Arginines and glutamates crowded this site, interspersed with leucines, prolines and stretches of exposed backbone. A binder had to cover the nonpolar pieces without stranding a charge away from water or leaving a buried hydrogen-bonding group unpaired. The target was a CHY-type domain-containing protein from Gulosibacter sp. 10, possibly a single domain of it, and the binder was a 120-residue nanobody. Nothing was measured in a laboratory: every structure and outcome here was a computed prediction.

Target sequence: MGAMNERARRPPRVLGPTIDDETRCVHYHGPTDVIAIKFKCCDEYYPCHRCHEEAAGHPARQWPEREALEPAVLCGRCRRELPVLEYMAVSACPGCGARFNERCSLHYPLYFAFGPETIGGEGSGKINE

Starting nanobody: QVQLQESGGGLVQAGGSLRLSCAASGSTSSINATGWYRQAPGKEREFVAGITSGGITAYADSVKGRFTISRDNDTVYLQMNSLKPEDTAVYYCAALVWRSRYDYRLHYYWGQGTQVTVSS

Modelled complex:
Amino acid sequence: MGAMNERARRPPRVLGPTIDDETRCVHYHGPTDVIAIKFKCCDEYYPCHRCHEEAAGHPARQWPEREALEPAVLCGRCRRELPVLEYMAVSACPGCGARFNERCSLHYPLYFAFGPETIGGEGSGKINE
Amino acid sequence: QVQLQESGGGLVQAGGSLRLSCAASGSTSSINATGWYRQAPGKEREFVAGITSGGITAYADSVKGRFTISRDNDTVYLQMNSLKPEDTAVYYCAALVWRSRYDYRLHYYWGQGTQVTVSS
Repeated sequence: MGAMNERARRPPRVLGPTIDDETRCVHYHGPTDVIAIKFKCCDEYYPCHRCHEEAAGHPARQWPEREALEPAVLCGRCRRELPVLEYMAVSACPGCGARFNERCSLHYPLYFAFGPETIGGEGSGKINE
Repeated sequence: QVQLQESGGGLVQAGGSLRLSCAASGSTSSINATGWYRQAPGKEREFVAGITSGGITAYADSVKGRFTISRDNDTVYLQMNSLKPEDTAVYYCAALVWRSRYDYRLHYYWGQGTQVTVSS
């Protein structure tokens, strides 16, 4: 019984060298670079893997497939969390419509021990995978 | 608040089928995703399958092609076919929920679990 959860009413903090309020950073700052990733090793959000490498002082750890529902992606515009599973399947934030950078999928192996081949629509499965 | 009730577990011979149900009640429109997890004795709880509110699904490699997750209204199902003894575990339903429209974070709500036992 926490009657009030103060942590839940504040947006998650984002560490590393951000350059604006939508989590763009010195490494990636195009119009669609509006996400941050929670790193399994420290449970902190950074805009990208390079931000973590430069600022965190420890090696990154990937999220394993058994944690595919982990809310480890943050939309920089609306600051709400997304499950990894949902993030991999969408091109825009489900909550606010902000477009995500399509090329982020090239960096999934830096964050996740599983990839888009795990994802399917309801009942479709990746046999067509 | 969200409450989850699992059902459909039981004893089945290898090669058989079971269908688990996870009925959600309470503030169910706030559920972002629902997942099935399982835990065998002496092992860590592991992800089995998940489905988002938008219908995106994922499966653990060990169950792909054998298990299907689906949703009908506030009930999420796990159809389990071609069951093997290594599928024996307590199966848990979990929902990721925004508790209010002002929350930035998702919260887990868990069911109590249902036993699945697959005999050889």

Residues were numbered sequentially along each chain, with no antibody numbering scheme. At the start, the nanobody's CDR3 loop lay against target residues R79 to P83 and the N-terminal segment around A8. Its CDR2 loop met the short target helix bearing L85, E86 and A89, while its framework faced target R66, A68 and L69. Every substitution was made in the nanobody, and each mutant was compared with the baseline, the best design up to that point.

## Mutant 1: G50Y

Tyrosine replaced G50, a CDR2 glycine that only grazed target L69 and L85. The result was a large predicted loss, and the model could not place the mutant with confidence. Glycine has no side chain, so a plausible reading was that an aromatic ring needed more room than this arrangement of the two proteins allowed.

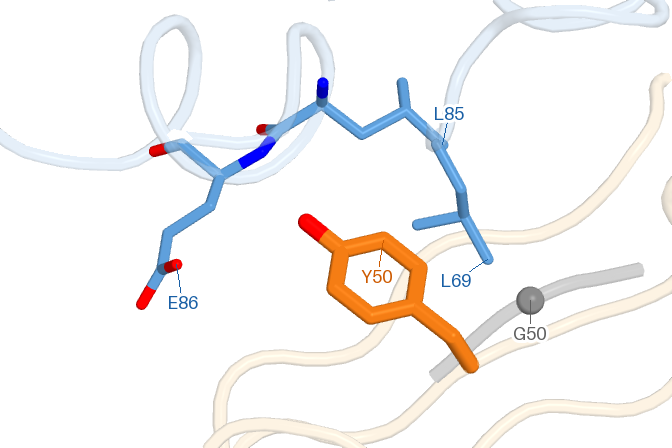
G50Y beside target L69, L85 and E86, with the old residue in gray, the new one in orange and the target's residues in blue. Each close-up shows one of several predicted models, with close polar atoms joined by dashes; the description keeps to bonds found in a majority of the models.

## Mutant 2: L106N

L106 in CDR3 rested against target P71, L82 and P83, and its backbone hydrogen-bonded to target E81. With asparagine in its place, the nanobody was predicted to bind more weakly. No reliable pose emerged. Asparagine is near leucine in size but ends in a polar amide, which probably made a poor partner for two proline rings and a leucine.

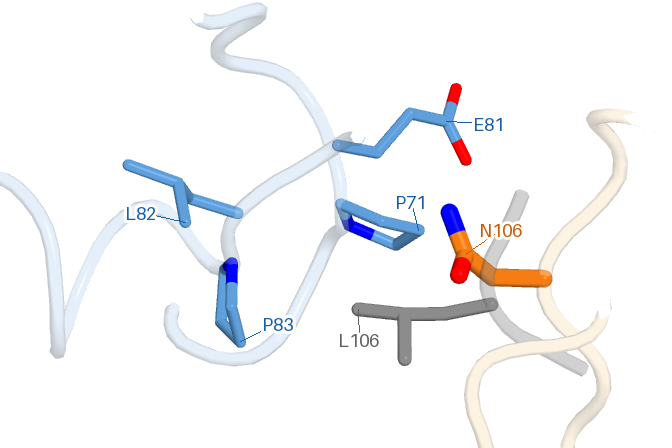
L106N laid onto the baseline pose, with target P71, E81, L82 and P83.

## Mutant 3: H107N and Y108F

Both residues sat at the fringe of the CDR3 contact, H107 brushing target A8 and Y108 brushing target L69, E70 and P71. Predicted binding was reduced, and the pose became uncertain. Phenylalanine lacks tyrosine's hydroxyl and asparagine lacks histidine's ring, but such light contacts did not explain the loss, and neither substitution could be singled out.

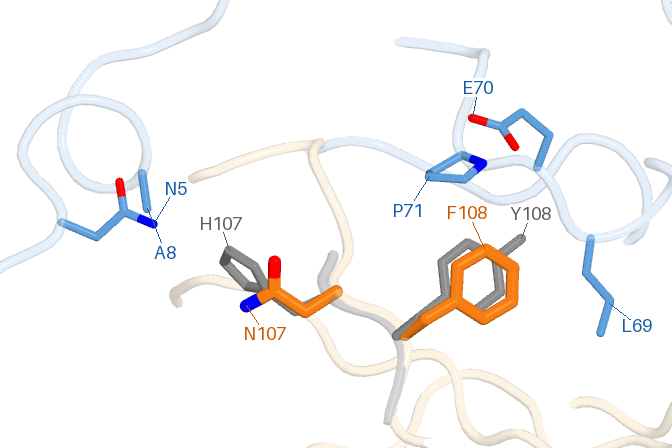
H107N and Y108F laid onto the baseline pose, with target N5, A8, L69, E70 and P71.

## Mutant 4: G50V and L106D

Valine went in at G50, close to target L69 and L85, and aspartate replaced the L106 that covered target P71, L82 and P83. By the model, this mutant was far less likely to bind, and it had no dependable pose. Burying a carboxylate against nonpolar groups is costly, and a branched valine may have crowded position 50. Either could have accounted for the result.

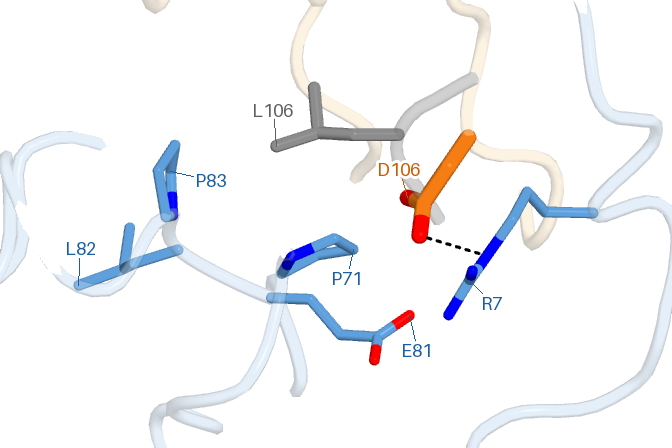
L106D with target R7, P71, E81, L82 and P83.

## Mutant 5: G50M and H107V

Methionine replaced G50, with its faint contact to target L69 and L85, and valine replaced H107 at the edge of target A8. Predicted binding was essentially unchanged, so the starting design remained the baseline.

The nanobody now sat in a different pose, with M50 against target L69 and V107 making no consistent contact. A flexible, nonpolar methionine may have found room once the binder shifted. That did not show that it would fit the original pose, and the part played by H107V was unknown.

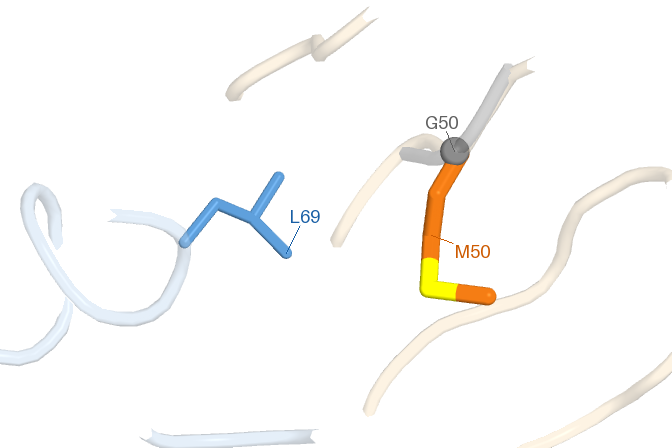
G50M beside target L69, with the old binder laid onto the new pose.

## Mutant 6: L96F and D103Y

Two CDR3 residues became aromatic: L96, which lay on target L69, P71 and P83, and D103, whose backbone hydrogen-bonded to target R80. Predicted binding was much weaker, with no trustworthy pose to inspect. A backbone bond can survive a change of side chain, so added bulk or an altered loop shape seemed a likelier cause. This mutant alone could not separate the two substitutions.

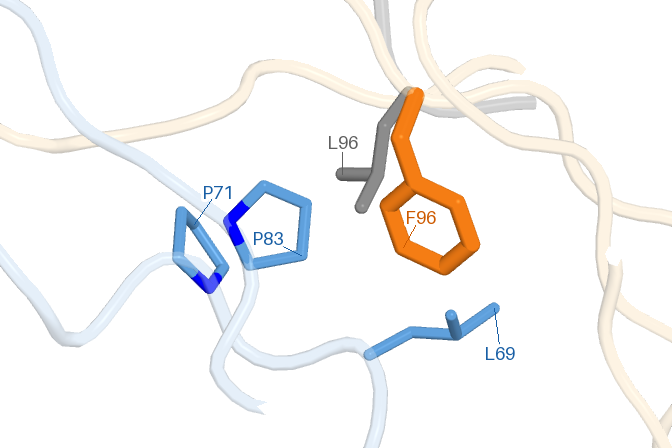
L96F laid onto the baseline pose, with target L69, P71 and P83.

## Mutant 7: L96F

Here phenylalanine was the only substitution, again replacing the leucine that spanned target L69, P71 and P83. The model saw no real difference in binding, and the baseline stood.

F96 kept only the contact with target L69. Elsewhere, binder K64 gained a salt bridge to target E65, while binder E44 lost its bridge to target R66 and binder T57 lost a backbone bond to target G120. Gains and losses apparently balanced. Since the ring was tolerated alone, the previous loss pointed to D103Y or to the combination.

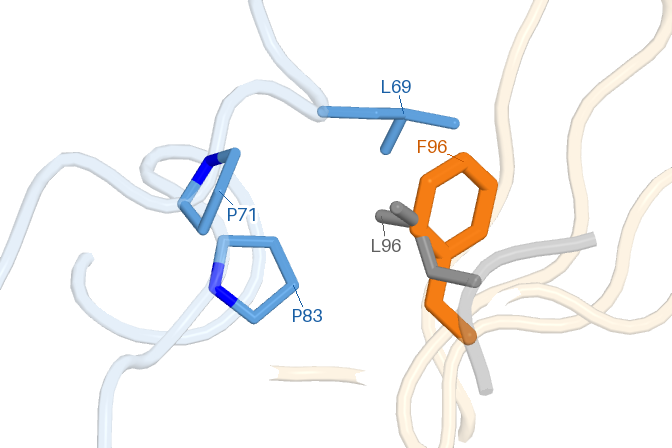
L96F with target L69, P71 and P83.

## Mutant 8: G50N

Asparagine was placed at G50, just within reach of target L69 and L85. This mutant was predicted to bind far more weakly and could not be positioned reliably. Even a modest side chain may have crowded the spot, and the two leucines offered an amide no side-chain hydrogen bonds in return.

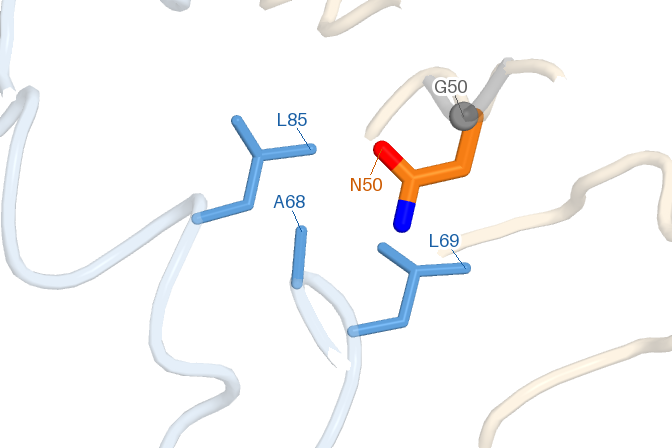
G50N laid onto the baseline pose, with target A68, L69 and L85.

## Mutant 9: Y108W

Tryptophan replaced Y108, which skimmed target L69, E70 and P71. A large predicted loss followed, along with an uncertain pose. The broad, rigid indole might have fitted badly at this edge or disturbed CDR3, but the tyrosine's sparse contacts did not account for so large an effect.

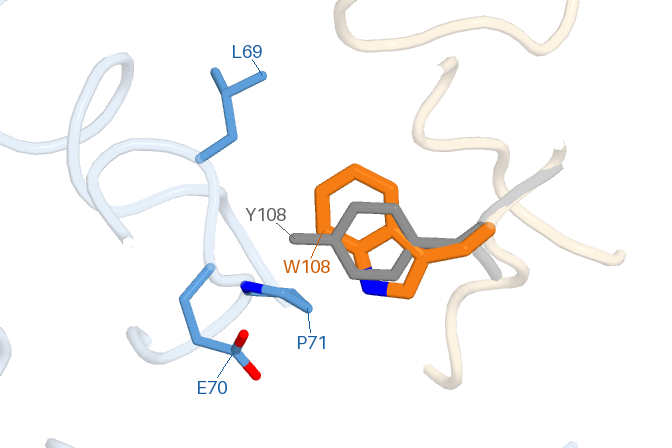
Y108W laid onto the baseline pose, with target L69, E70 and P71.

## Mutant 10: G50D

G50, on the margin of target L69 and L85, became aspartate. Predicted binding was sharply reduced, and the model settled on no convincing pose. Besides taking up space, the carboxylate would probably have had to shed water between nonpolar neighbors.

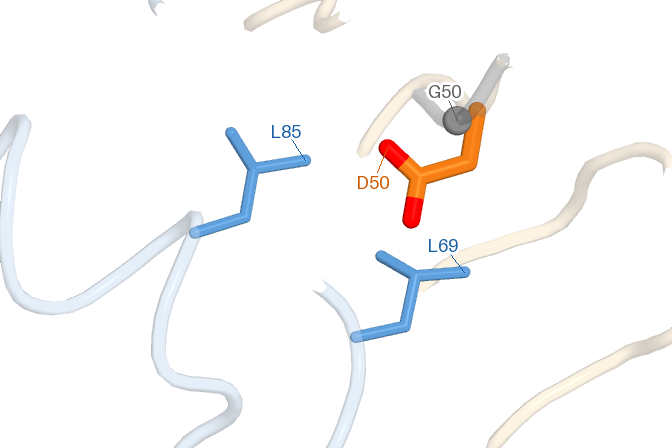
G50D laid onto the baseline pose, with target L69 and L85.

## Mutant 11: G50K

Lysine brought a long, positively charged side chain to the same glycine near target L69 and L85. The model judged it much less likely to bind and gave no firm pose. Both signs of charge had now fared badly, consistent with a cramped, nonpolar spot. Flexibility alone seemed insufficient, since lysine shares that property with methionine.

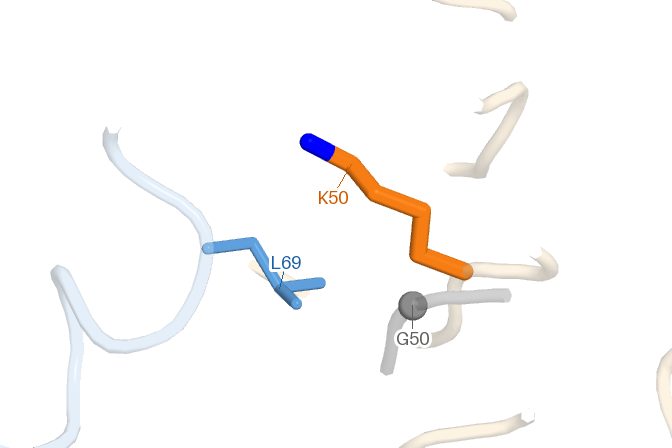
G50K beside target L69.

## Mutant 12: A58L

A58 in CDR2 touched target L85 and T118 with its lone methyl group. With leucine there, the nanobody was predicted to bind more tightly, and this mutant became the baseline.

L58 kept both contacts and also reached target E65, A68 and I119. Binder I56 now met target I119, and binder K64 and R71 formed salt bridges with target E65 and E122, respectively, although the bridge from binder E44 to target R66 was lost. Leucine probably filled space that alanine had left open between the target's helix and neighboring loops.

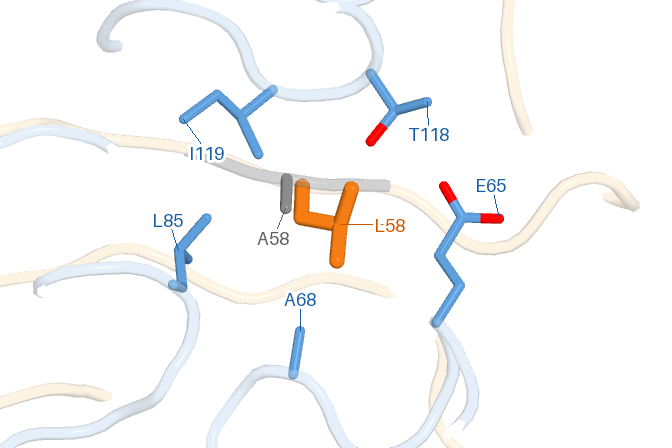
A58L with target E65, A68, L85, T118 and I119.

## Mutant 13: W98R and Y108R

On the A58L baseline, arginine replaced two CDR3 aromatics: W98, which lay against target R80 and E81, and Y108, which only grazed target L69 and E70. The pair gave a predicted gain, and both were carried forward.

R108 formed a salt bridge with target E70 and a hydrogen bond to the backbone of target L69. R98 bonded to the backbone of target E81 and stayed against target R80, despite their like charges. Arginine's long reach and hydrogen-bond donors plausibly suited these polar edges, though neither substitution was tested alone. The bridge from binder K64 to target E65 disappeared.

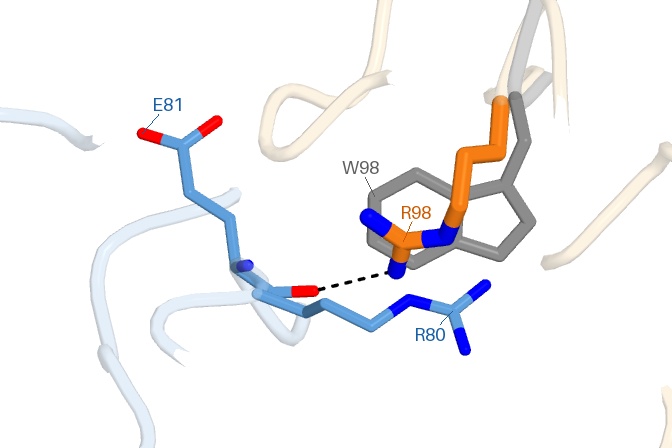
W98R with target R80 and E81.

## Mutant 14: I51M

Methionine replaced I51 in CDR2, which had only glancing contact with target E122. Predicted binding stayed level, and the substitution was not kept. M51 touched the glutamate just as lightly, suggesting that this exchange of nonpolar side chains altered little that the target could feel.

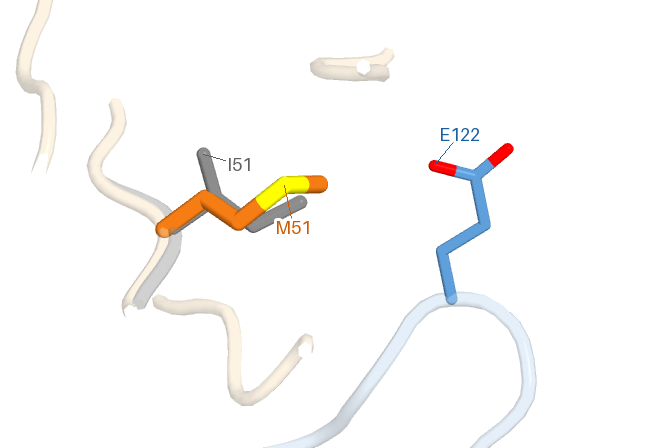
I51M beside target E122.

## Mutant 15: R98Y and Y102D

R98, lying against target R80 and bonded to the backbone of target E81, became tyrosine. Y102, also in CDR3 and just brushing target A8, became aspartate. Predicted binding was about the same, so neither was retained.

Y98 preserved both interactions without the like charge, and D102 only skimmed target A8 and R9. The backbones of binder S100 and D103 gained hydrogen bonds to target R80, to no net benefit. Position 98 therefore seemed not to require a positive charge, although opposing effects of the two substitutions could not be excluded.

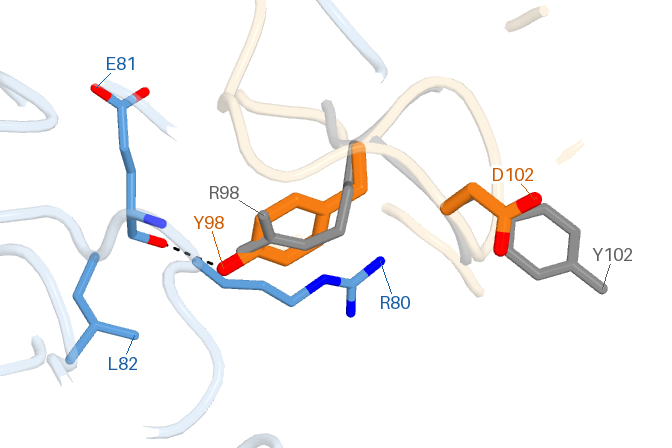
R98Y and Y102D with target R80, E81 and L82.

## Mutant 16: I56A

Alanine replaced I56, a CDR2 residue in contact with target L85, A89 and I119. Predicted binding was stronger, and the mutant became the new baseline.

A56 touched only target L85, and binder L58 lost its contact with target I119. In CDR3, binder Y104 regained a backbone hydrogen bond with target A8 but stopped touching target R80. Removing a branched side chain may have let CDR2 settle more comfortably, but the contacts offered no clear explanation. Touching more of the target was evidently no guarantee of a better prediction.

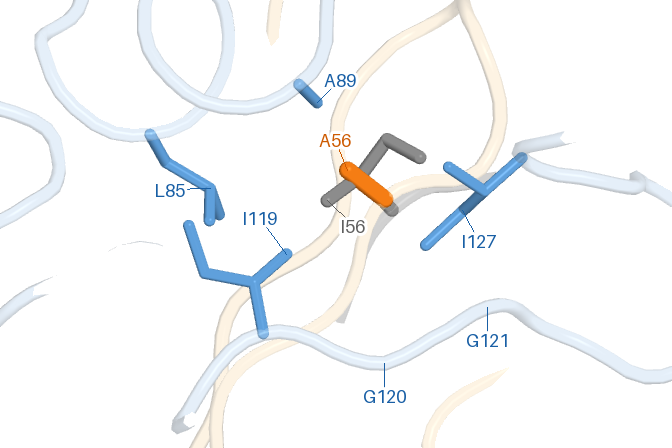
I56A with target L85, A89, I119, G120, G121 and I127.

## Mutant 17: R105Y

Tyrosine replaced R105 in CDR3, which rested on target P12 and E81 with its charge near that of target R7. The model predicted neither a gain nor a loss, and arginine stayed.

Y105 kept the packing and added a hydrogen bond to the backbone of target R10, while binder Y104 lost its backbone bond with target A8. These changes may have offset each other, or the nearby like charges may have cost little in the first place.

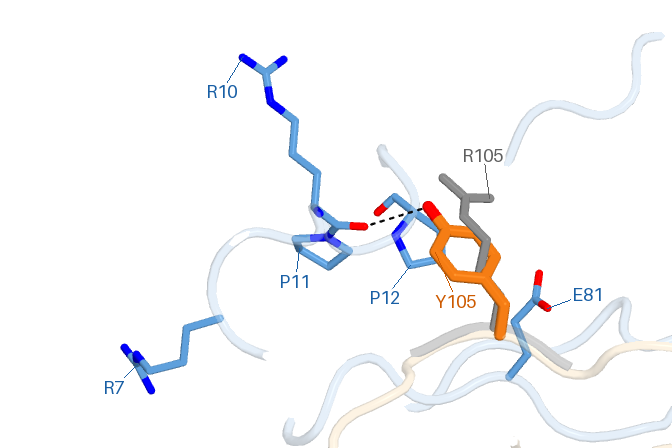
R105Y with target R7, R10, P11, P12 and E81.

## The resulting design

The best design was that of mutant 16, carrying I56A, A58L, W98R and Y108R. It had a confidently modelled interface and was predicted to bind far more tightly than the starting nanobody.

Final nanobody: QVQLQESGGGLVQAGGSLRLSCAASGSTSSINATGWYRQAPGKEREFVAGITSGGATLYADSVKGRFTISRDNDTVYLQMNSLKPEDTAVYYCAALVRRSRYDYRLHRYWGQGTQVTVSS

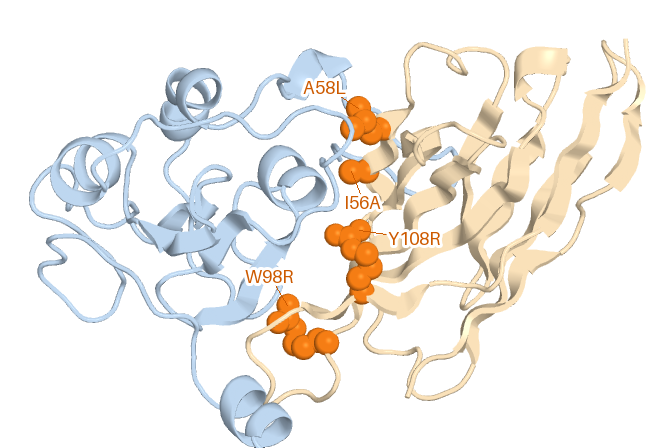
The final complex, with the target in pale blue, the binder in pale orange and side chains that differ from the start as orange spheres.

## What the predictions favored

The modelled interface rested on backbone pairing flanked by nonpolar packing. Binder Y104 paired with the backbones of target A8 and E81, and binder G55 and T57 with those of target E122 and G120. Binder N32 and T52 met the target around E86. Binder L96 and L106 covered the patch formed by target L69, P71, L82 and P83, where the predictions favored nonpolar side chains: position 96 tolerated phenylalanine, whereas asparagine at 106 was a loss.

In CDR2, they favored leucine at 58 to reach across target L85 and T118, a small alanine at 56, and glycine at 50. At the polar edges they favored the arginine pair, with binder R108 meeting target E70 and binder R98 bonding to the backbone of target E81, where tyrosine also appeared acceptable.

The clearest things to avoid were aromatic, polar or charged side chains at 50, polar ones at 106, tryptophan at 108 and, less certainly, tyrosine at 103. Removing like charges near target R7 and R80 brought no predicted benefit in the mutants tried.